# Side-chain replacements in an antibody Fv modelled against SpoIIAA

The target was the anti-sigma B factor antagonist/stage II sporulation protein AA (anti-sigma F factor antagonist) of *Nonomuraea solani*.

Target sequence: MVLDLGGLTFMDSTGLHVLLRVHGDVRRQGSFLHLAAVRDLPARLLQITEVWDALNIHPSTEAAITTLLDTQALIPRPRRLA

Starting Fv, numbered sequentially along each chain: VH: QVQLQESGPGLVKPSETLSLTCTVSGYSITSGYRWNWIRQPFGKGLEWMGYINSRGNTDFNPSLKNRVTISRDTSKNQFSLKLSSVTAADTAVYYCARIELVGSLGYWGQGTTVTVSS VL: DIQMTQSPSSLSASVGDRVTITCRASQDIDHFLNWYQQKPGKAPKLLIYYTEFLESGVPSRFSGSGSGTDYTFTISSLQPEDIATYFCQQTGGSTSTFGGGTKLEIK

Predicted structure:
Amino acid sequence: MVLDLGGLTFMDSTGLHVLLRVHGDVRRQGSFLHLAAVRDLPARLLQITEVWDALNIHPSTEAAITTLLDTQALIPRPRRLA
Amino acid sequence: QVQLQESGPGLVKPSETLSLTCTVSGYSITSGYRWNWIRQPFGKGLEWMGYINSRGNTDFNPSLKNRVTISRDTSKNQFSLKLSSVTAADTAVYYCARIELVGSLGYWGQGTTVTVSS
Amino acid sequence: DIQMTQSPSSLSASVGDRVTITCRASQDIDHFLNWYQQKPGKAPKLLIYYTEFLESGVPSRFSGSGSGTDYTFTISSLQPEDIATYFCQQTGGSTSTFGGGTKLEIK
Repeated sequence: MVLDLGGLTFMDSTGLHVLLRVHGDVRRQGSFLHLAAVRDLPARLLQITEVWDALNIHPSTEAAITTLLDTQALIPRPRRLA
Repeated sequence: QVQLQESGPGLVKPSETLSLTCTVSGYSITSGYRWNWIRQPFGKGLEWMGYINSRGNTDFNPSLKNRVTISRDTSKNQFSLKLSSVTAADTAVYYCARIELVGSLGYWGQGTTVTVSS
Repeated sequence: DIQMTQSPSSLSASVGDRVTITCRASQDIDHFLNWYQQKPGKAPKLLIYYTEFLESGVPSRFSGSGSGTDYTFTISSLQPEDIATYFCQQTGGSTSTFGGGTKLEIK
């Protein structure tokens, strides 16, 4: 699943809670959450709360989709984060 | 699979420096996350001591004042704890651990007991 | 530092019972609270992160809830393998601190 956050200029604890719920739900379905185009303030929140390294972060939606398609082709890739 | 393993002397004399090393396998300590030391005195709760992050920056529990140093050897994928001027109160089980999400500690070493005694 | 008051310090319950453990923070920690299980001679094991989310592989009988300063950990139907000490951890402050622990026994 890819979420494009390019339009999100701010994130608070409510937004973080939703993101962690989506992360958990996607993982239970056997998939990974990918975030694209994360802006400065939301990125800072994800970094100080130590979520950044645990998620699949991409500079654009296109980069995220490319990574997702490569993973689904069953080509071994280095794990982005734990 | 990510694994952490503590190593170091189990006995340290009072006033000396306690020195422990955590060896990490399955993930490079320079690739992400914060790499932590936590201790547990016998019969007591857990105490966070400090971390070193993937860029080499450190932060420490202020209750341990200036006694804690955390460093790394990236060529061996290891990070280390030094605790100076130890007393009997520093007798504990020492764990290394990796912070995962929101400060949670998902990967722990087995722990190593350090006794401070003459 | 944010102090964590965990209660009870010890608890005895029967298999199948609902078990509840609470942690109270000295100030608002805004859901930055995690729960751990520790068996004798072992490292702590993460069960729940950010108040309510189960770590991978953790059975669904474990749950967490709370907000502000008051947080609750629940085992819906106690199993024999749940004998352990349970700790909360706050990560909402600059220094992470742990609750004093709850020793859970089966009677």

Every statement about binding rests on a predicted score for the interface, with structures and outcomes alike computed rather than measured.

## Heavy-chain L101F

The first round put phenylalanine in place of heavy-chain L101, a CDR-H3 residue resting against target V51 and A54. Predicted affinity fell, and the starting design remained the parent. The variant could not be placed reliably, possibly because the ring was too bulky for this helical surface.

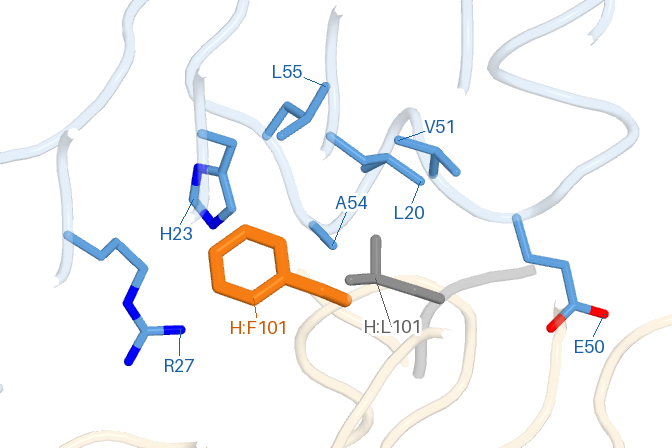
Heavy-chain L101F near target L20, V51 and A54, with the old side chain gray, the new one orange and target residues blue. Here and below, any dashes link polar atoms that lie close in one sampled model; the discussion ignores those that don't recur across predictions.

## Heavy-chain R34N

Heavy-chain R34 in CDR-H1, which lay against target E50 and formed a salt bridge with it, was changed to asparagine. The predicted effect was positive, and the variant became the parent. N34 hydrogen-bonded to E50, while heavy-chain V102 gained a backbone-to-backbone hydrogen bond with the same residue. The shorter side chain may have let this target loop settle closer to CDR-H3.

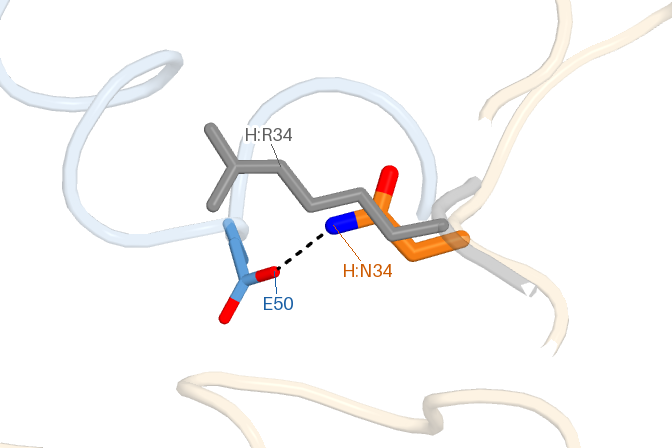
Heavy-chain R34N beside target E50.

## Light-chain E55W

Tryptophan replaced light-chain E55, a CDR-L2 residue that only grazed target R27. The variant was inferior by the score and was set aside. W55 found no lasting contact, so the replacement probably gave up a weak attraction to the arginine without compensation.

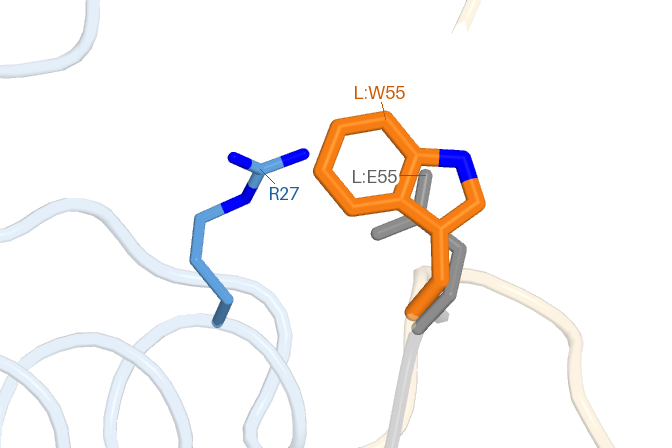
Light-chain E55W near target R27.

## Heavy-chain L101I

Heavy-chain L101, still against target V51 and A54, was exchanged for its isomer isoleucine. Predicted binding was stronger, and the replacement joined N34 in the parent. I101 kept both contacts and reached target L20, as did neighbouring heavy-chain V102. Branching nearer the backbone apparently suited this hydrophobic patch without adding volume.

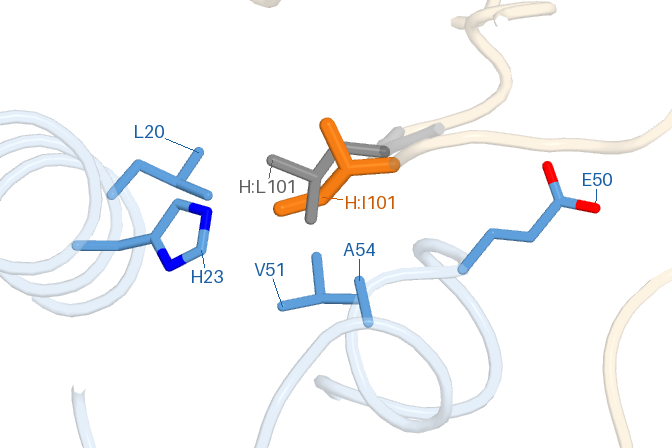
Heavy-chain L101I among target L20, V51 and A54.

## Light-chain G93S

Light-chain G93 in CDR-L3, which had no persistent target contact, became serine. Predicted affinity was essentially unchanged, and the parent was retained. Serine likewise found no partner, which probably explains the indifference.

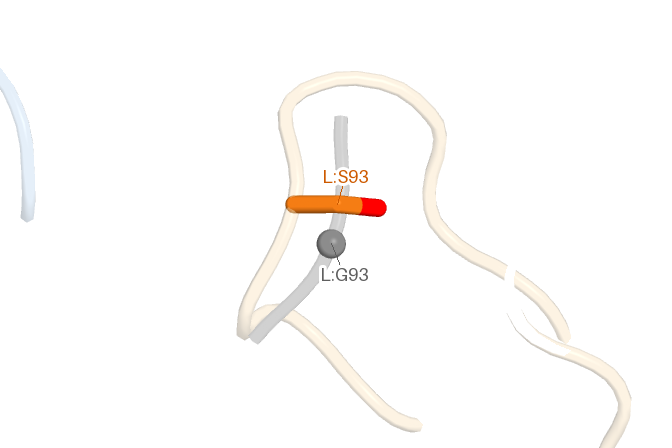
Light-chain G93S, with no target residue near enough to draw.

## Heavy-chain I99V

This round shortened heavy-chain I99, a CDR-H3 residue lying against target E50, to valine. The variant was about level with the parent by the score and was not adopted. V99 still met E50, suggesting that the missing methyl group contributed little.

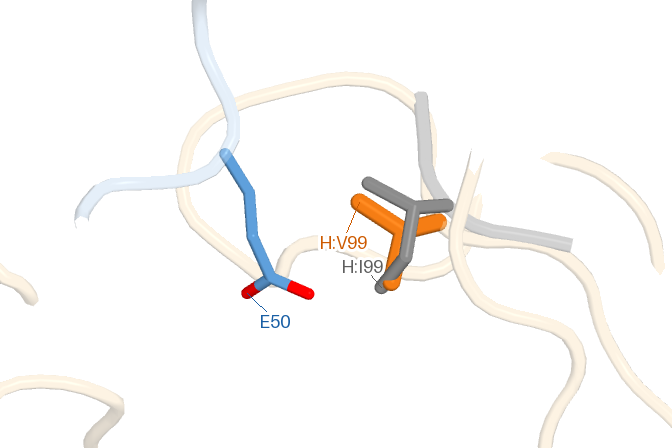
Heavy-chain I99V beside target E50.

## Heavy-chain N34R with light-chain F32L and F53I

Heavy-chain N34, hydrogen-bonded to target E50, reverted to arginine. Alongside it, light-chain F32 (against target L16 and T49) became leucine, and light-chain F53 (against target L20 and R21) became isoleucine. The combination was expected to be a weaker binder and was dropped.

R34 recovered its salt bridge and I53 kept both partners, but L32 held no stable contact. Heavy-chain V102 lost target L20 while gaining a backbone hydrogen bond with target T49. Undoing R34N and removing the F32 ring were both plausible costs, although this round could not separate them.

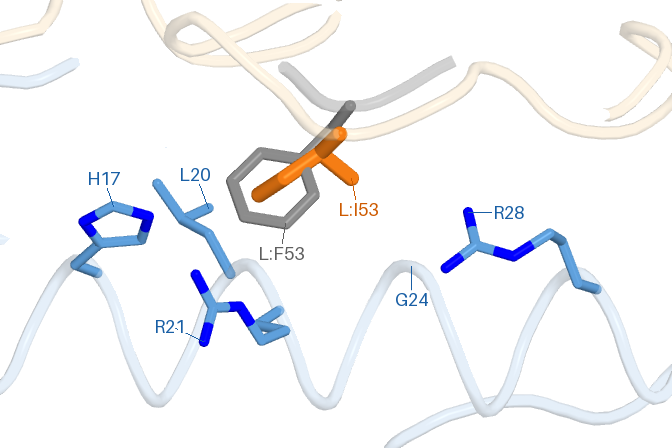
Light-chain F53I near target H17, L20 and R21.

## Heavy-chain Y33K with light-chain Y50V and F53Y

Lysine replaced heavy-chain Y33, which hydrogen-bonded to target D53 and lay against D53 and A54. In the same variant, light-chain Y50, covering target L16, H17 and L20, became valine, and light-chain F53, on target L20 and R21, became tyrosine. Predicted affinity fell sharply, leaving the parent in place. No dependable binding geometry emerged. Losing two well-engaged tyrosines may have removed too much contact surface, but no single replacement could be blamed.

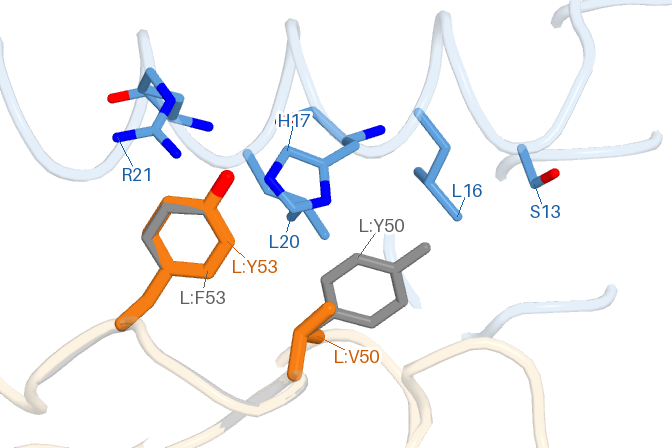
Light-chain F53Y and Y50V, laid onto the earlier design's pose, near target L16, H17, L20 and R21.

## Heavy-chain I101F

Heavy-chain I101, in contact with target L20, V51 and A54, was changed to phenylalanine. The predicted effect was strongly negative, so isoleucine stayed. As in the first round, the complex could not be modelled with confidence, consistent with a site that accommodates a branched aliphatic group more readily than a ring.

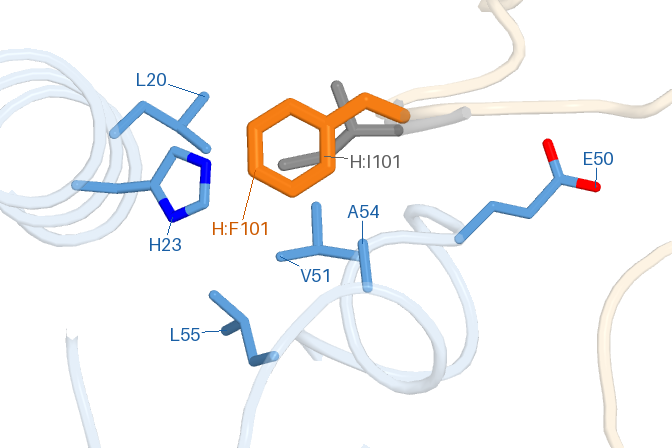
Heavy-chain I101F among target L20, V51 and A54.

## Light-chain D30A, F32Y and F53Y

Light-chain D30, hydrogen-bonded to target S13, became alanine, while tyrosines replaced light-chain F32 (on target L16 and T49) and F53 (on target L20 and R21). Predicted binding was much weaker, and none of the three was kept. Without a trustworthy model of the complex, the cause remained open. The removal of a hydrogen-bonding carboxylate and the addition of hydroxyls near hydrophobic residues could each have contributed.

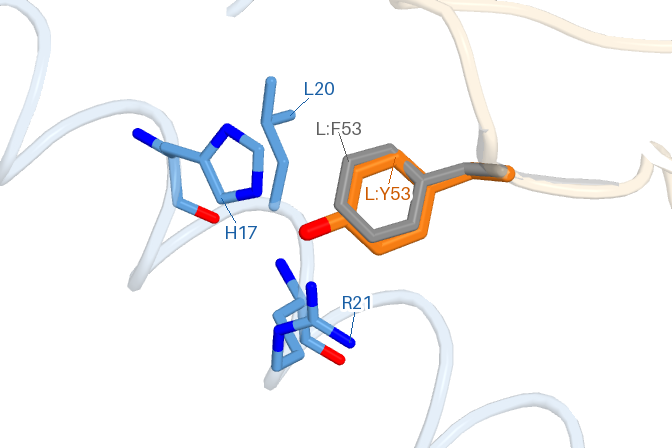
Light-chain F53Y, laid onto the earlier design's pose, beside target H17, L20 and R21.

## Heavy-chain Y51K and I99V with light-chain G93S

Heavy-chain Y51 in CDR-H2, which had no regular target partner, became lysine. It was combined with heavy-chain I99V, at a position touching target E50, and light-chain G93S, at one lacking stable contact. Predicted affinity rose, and all three replacements passed into the parent.

K51 formed a salt bridge with E50, V99 stayed against it, and S93 remained unengaged. Because the latter two replacements had each been neutral in the same parent, the lysine was the likeliest source of the gain. It seemed to restore the charge pairing given up with R34, this time from a better-suited position.

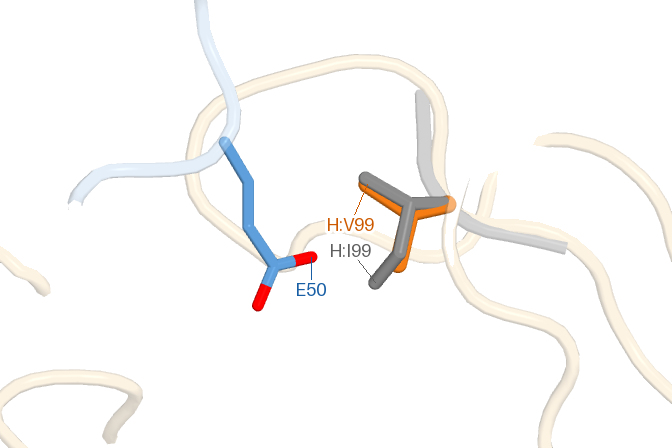
Heavy-chain I99V next to target E50.

## Heavy-chain G103H

Histidine was introduced at heavy-chain G103, which only brushed target T49 and E50. The result was inferior to the parent by the score and was discarded. Yet H103 pressed against both residues and hydrogen-bonded to E50 and the backbone of target I48. These added contacts did not explain the decline; perhaps CDR-H3 needed the conformational freedom of glycine.

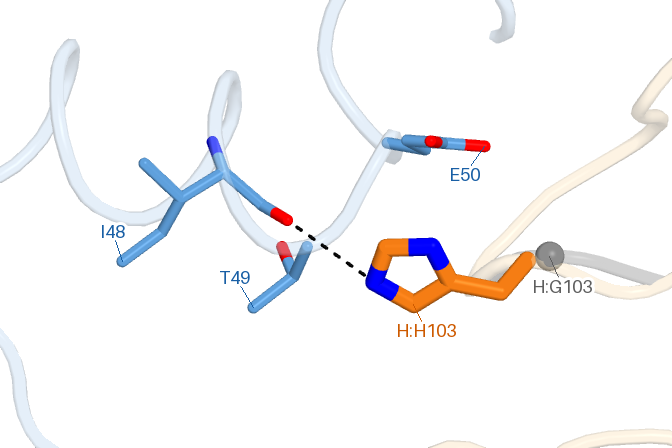
Heavy-chain G103H beside target I48, T49 and E50.

## Heavy-chain V102Y

Tyrosine replaced heavy-chain V102, which touched target L20 and shared a backbone hydrogen bond with target E50. The variant was expected to be a far weaker binder, and valine was retained. No convincing arrangement of the complex was found. The large ring may have crowded a position where the two backbones had to approach closely.

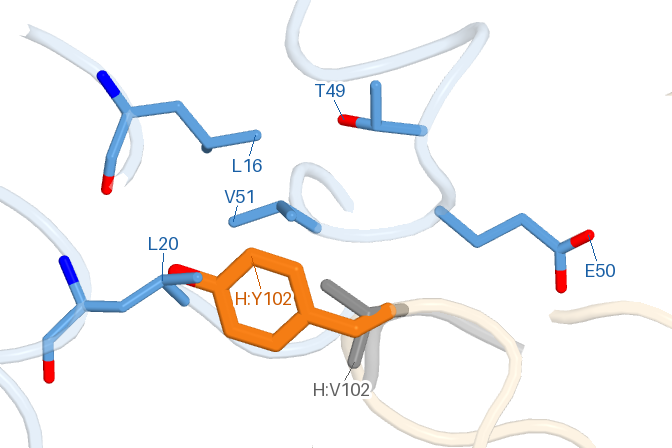
Heavy-chain V102Y, laid onto the earlier design's pose, near target L16, L20, T49, E50 and V51.

## Heavy-chain G32H and E100D with light-chain Y49R

Heavy-chain G32, in glancing contact with target D53, became histidine, and heavy-chain E100, just reaching target A54, became aspartate. Light-chain framework residue Y49, which skimmed target H23 and G24, became arginine. The predicted effect was severely negative, and the parent stood. The variant's placement was uncertain, and such slight original contacts did not account for the loss. An altered loop shape was one possibility.

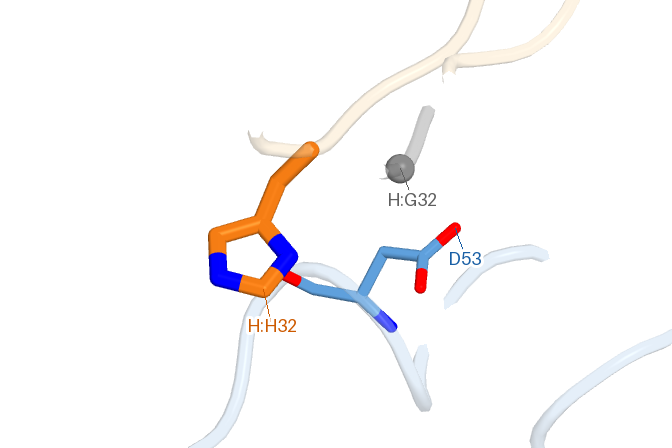
Heavy-chain G32H near target D53.

## Heavy-chain G32T

Heavy-chain G32, at the edge of target D53, was next changed on its own to threonine. Predicted binding was weaker, so glycine remained. T32 made fuller contact with D53, but a β-branched residue may have strained a CDR-H1 conformation open to glycine.

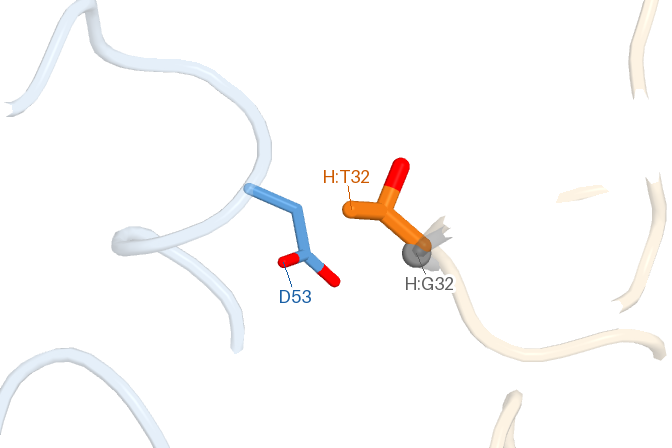
Heavy-chain G32T beside target D53.

## Light-chain F53Q

Glutamine replaced light-chain F53, which in this parent lay across target H17, L20 and R21. Predicted affinity held roughly steady, and the parent was kept. Q53 only skirted target L20, R21, G24 and R28, while heavy-chain G103 gained a backbone hydrogen bond to target E50. Either the ring contributed little or the new bond offset its loss.

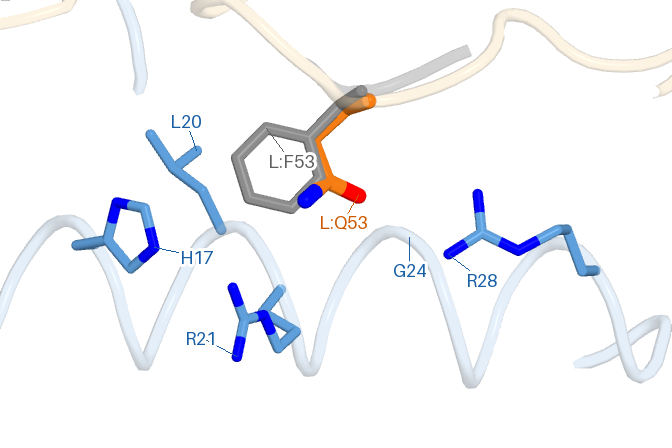
Light-chain F53Q near target H17, L20, R21, G24 and R28.

## Heavy-chain R34N, Y51K, I99V and L101I with light-chain G93S

The best design overall came from the eleventh round and carried these five replacements. It was far superior to the starting Fv by the score, and its interface was predicted with moderate confidence.

Final Fv: VH: QVQLQESGPGLVKPSETLSLTCTVSGYSITSGYNWNWIRQPFGKGLEWMGKINSRGNTDFNPSLKNRVTISRDTSKNQFSLKLSSVTAADTAVYYCARVEIVGSLGYWGQGTTVTVSS VL: DIQMTQSPSSLSASVGDRVTITCRASQDIDHFLNWYQQKPGKAPKLLIYYTEFLESGVPSRFSGSGSGTDYTFTISSLQPEDIATYFCQQTGSSTSTFGGGTKLEIK

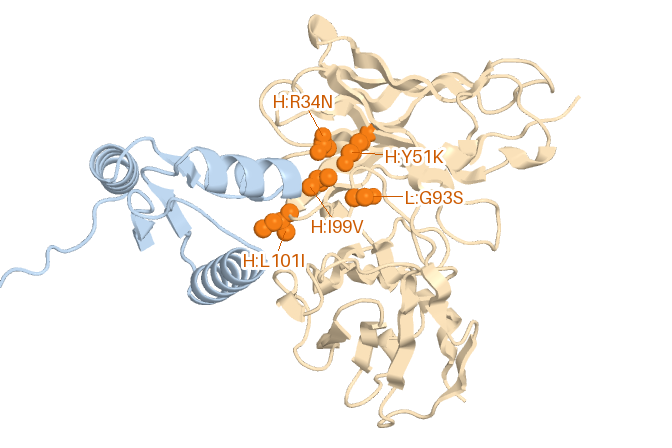
The whole final complex, with the target pale blue, the binder pale orange and side chains that differ from the start as orange spheres.

The predictions favored surrounding target E50 with complementary heavy-chain groups: a short hydrogen-bonding asparagine at 34, a positively charged lysine at 51, valine or isoleucine at 99, and the backbone of 102. The hydrophobic patch of target L20, V51 and A54 was best served by the compact, β-branched heavy-chain I101 and V102.

The favored design also kept heavy-chain Y33 on target D53, and the light-chain aromatics F32 and Y50 over target L16, H17, L20 and T49. Among the light-chain acids, D30 bonded to target S13, and E52 to target H17 and R21. Support for these residues was less direct, since E52 was never varied and the others were changed only in combination. Light-chain position 53 tolerated glutamine, and 93 tolerated serine.

The predictions disfavored aromatic rings at heavy-chain 101 and 102, tryptophan at light-chain 55, and the larger residues tried in place of heavy-chain G32 and G103, even where these added contacts.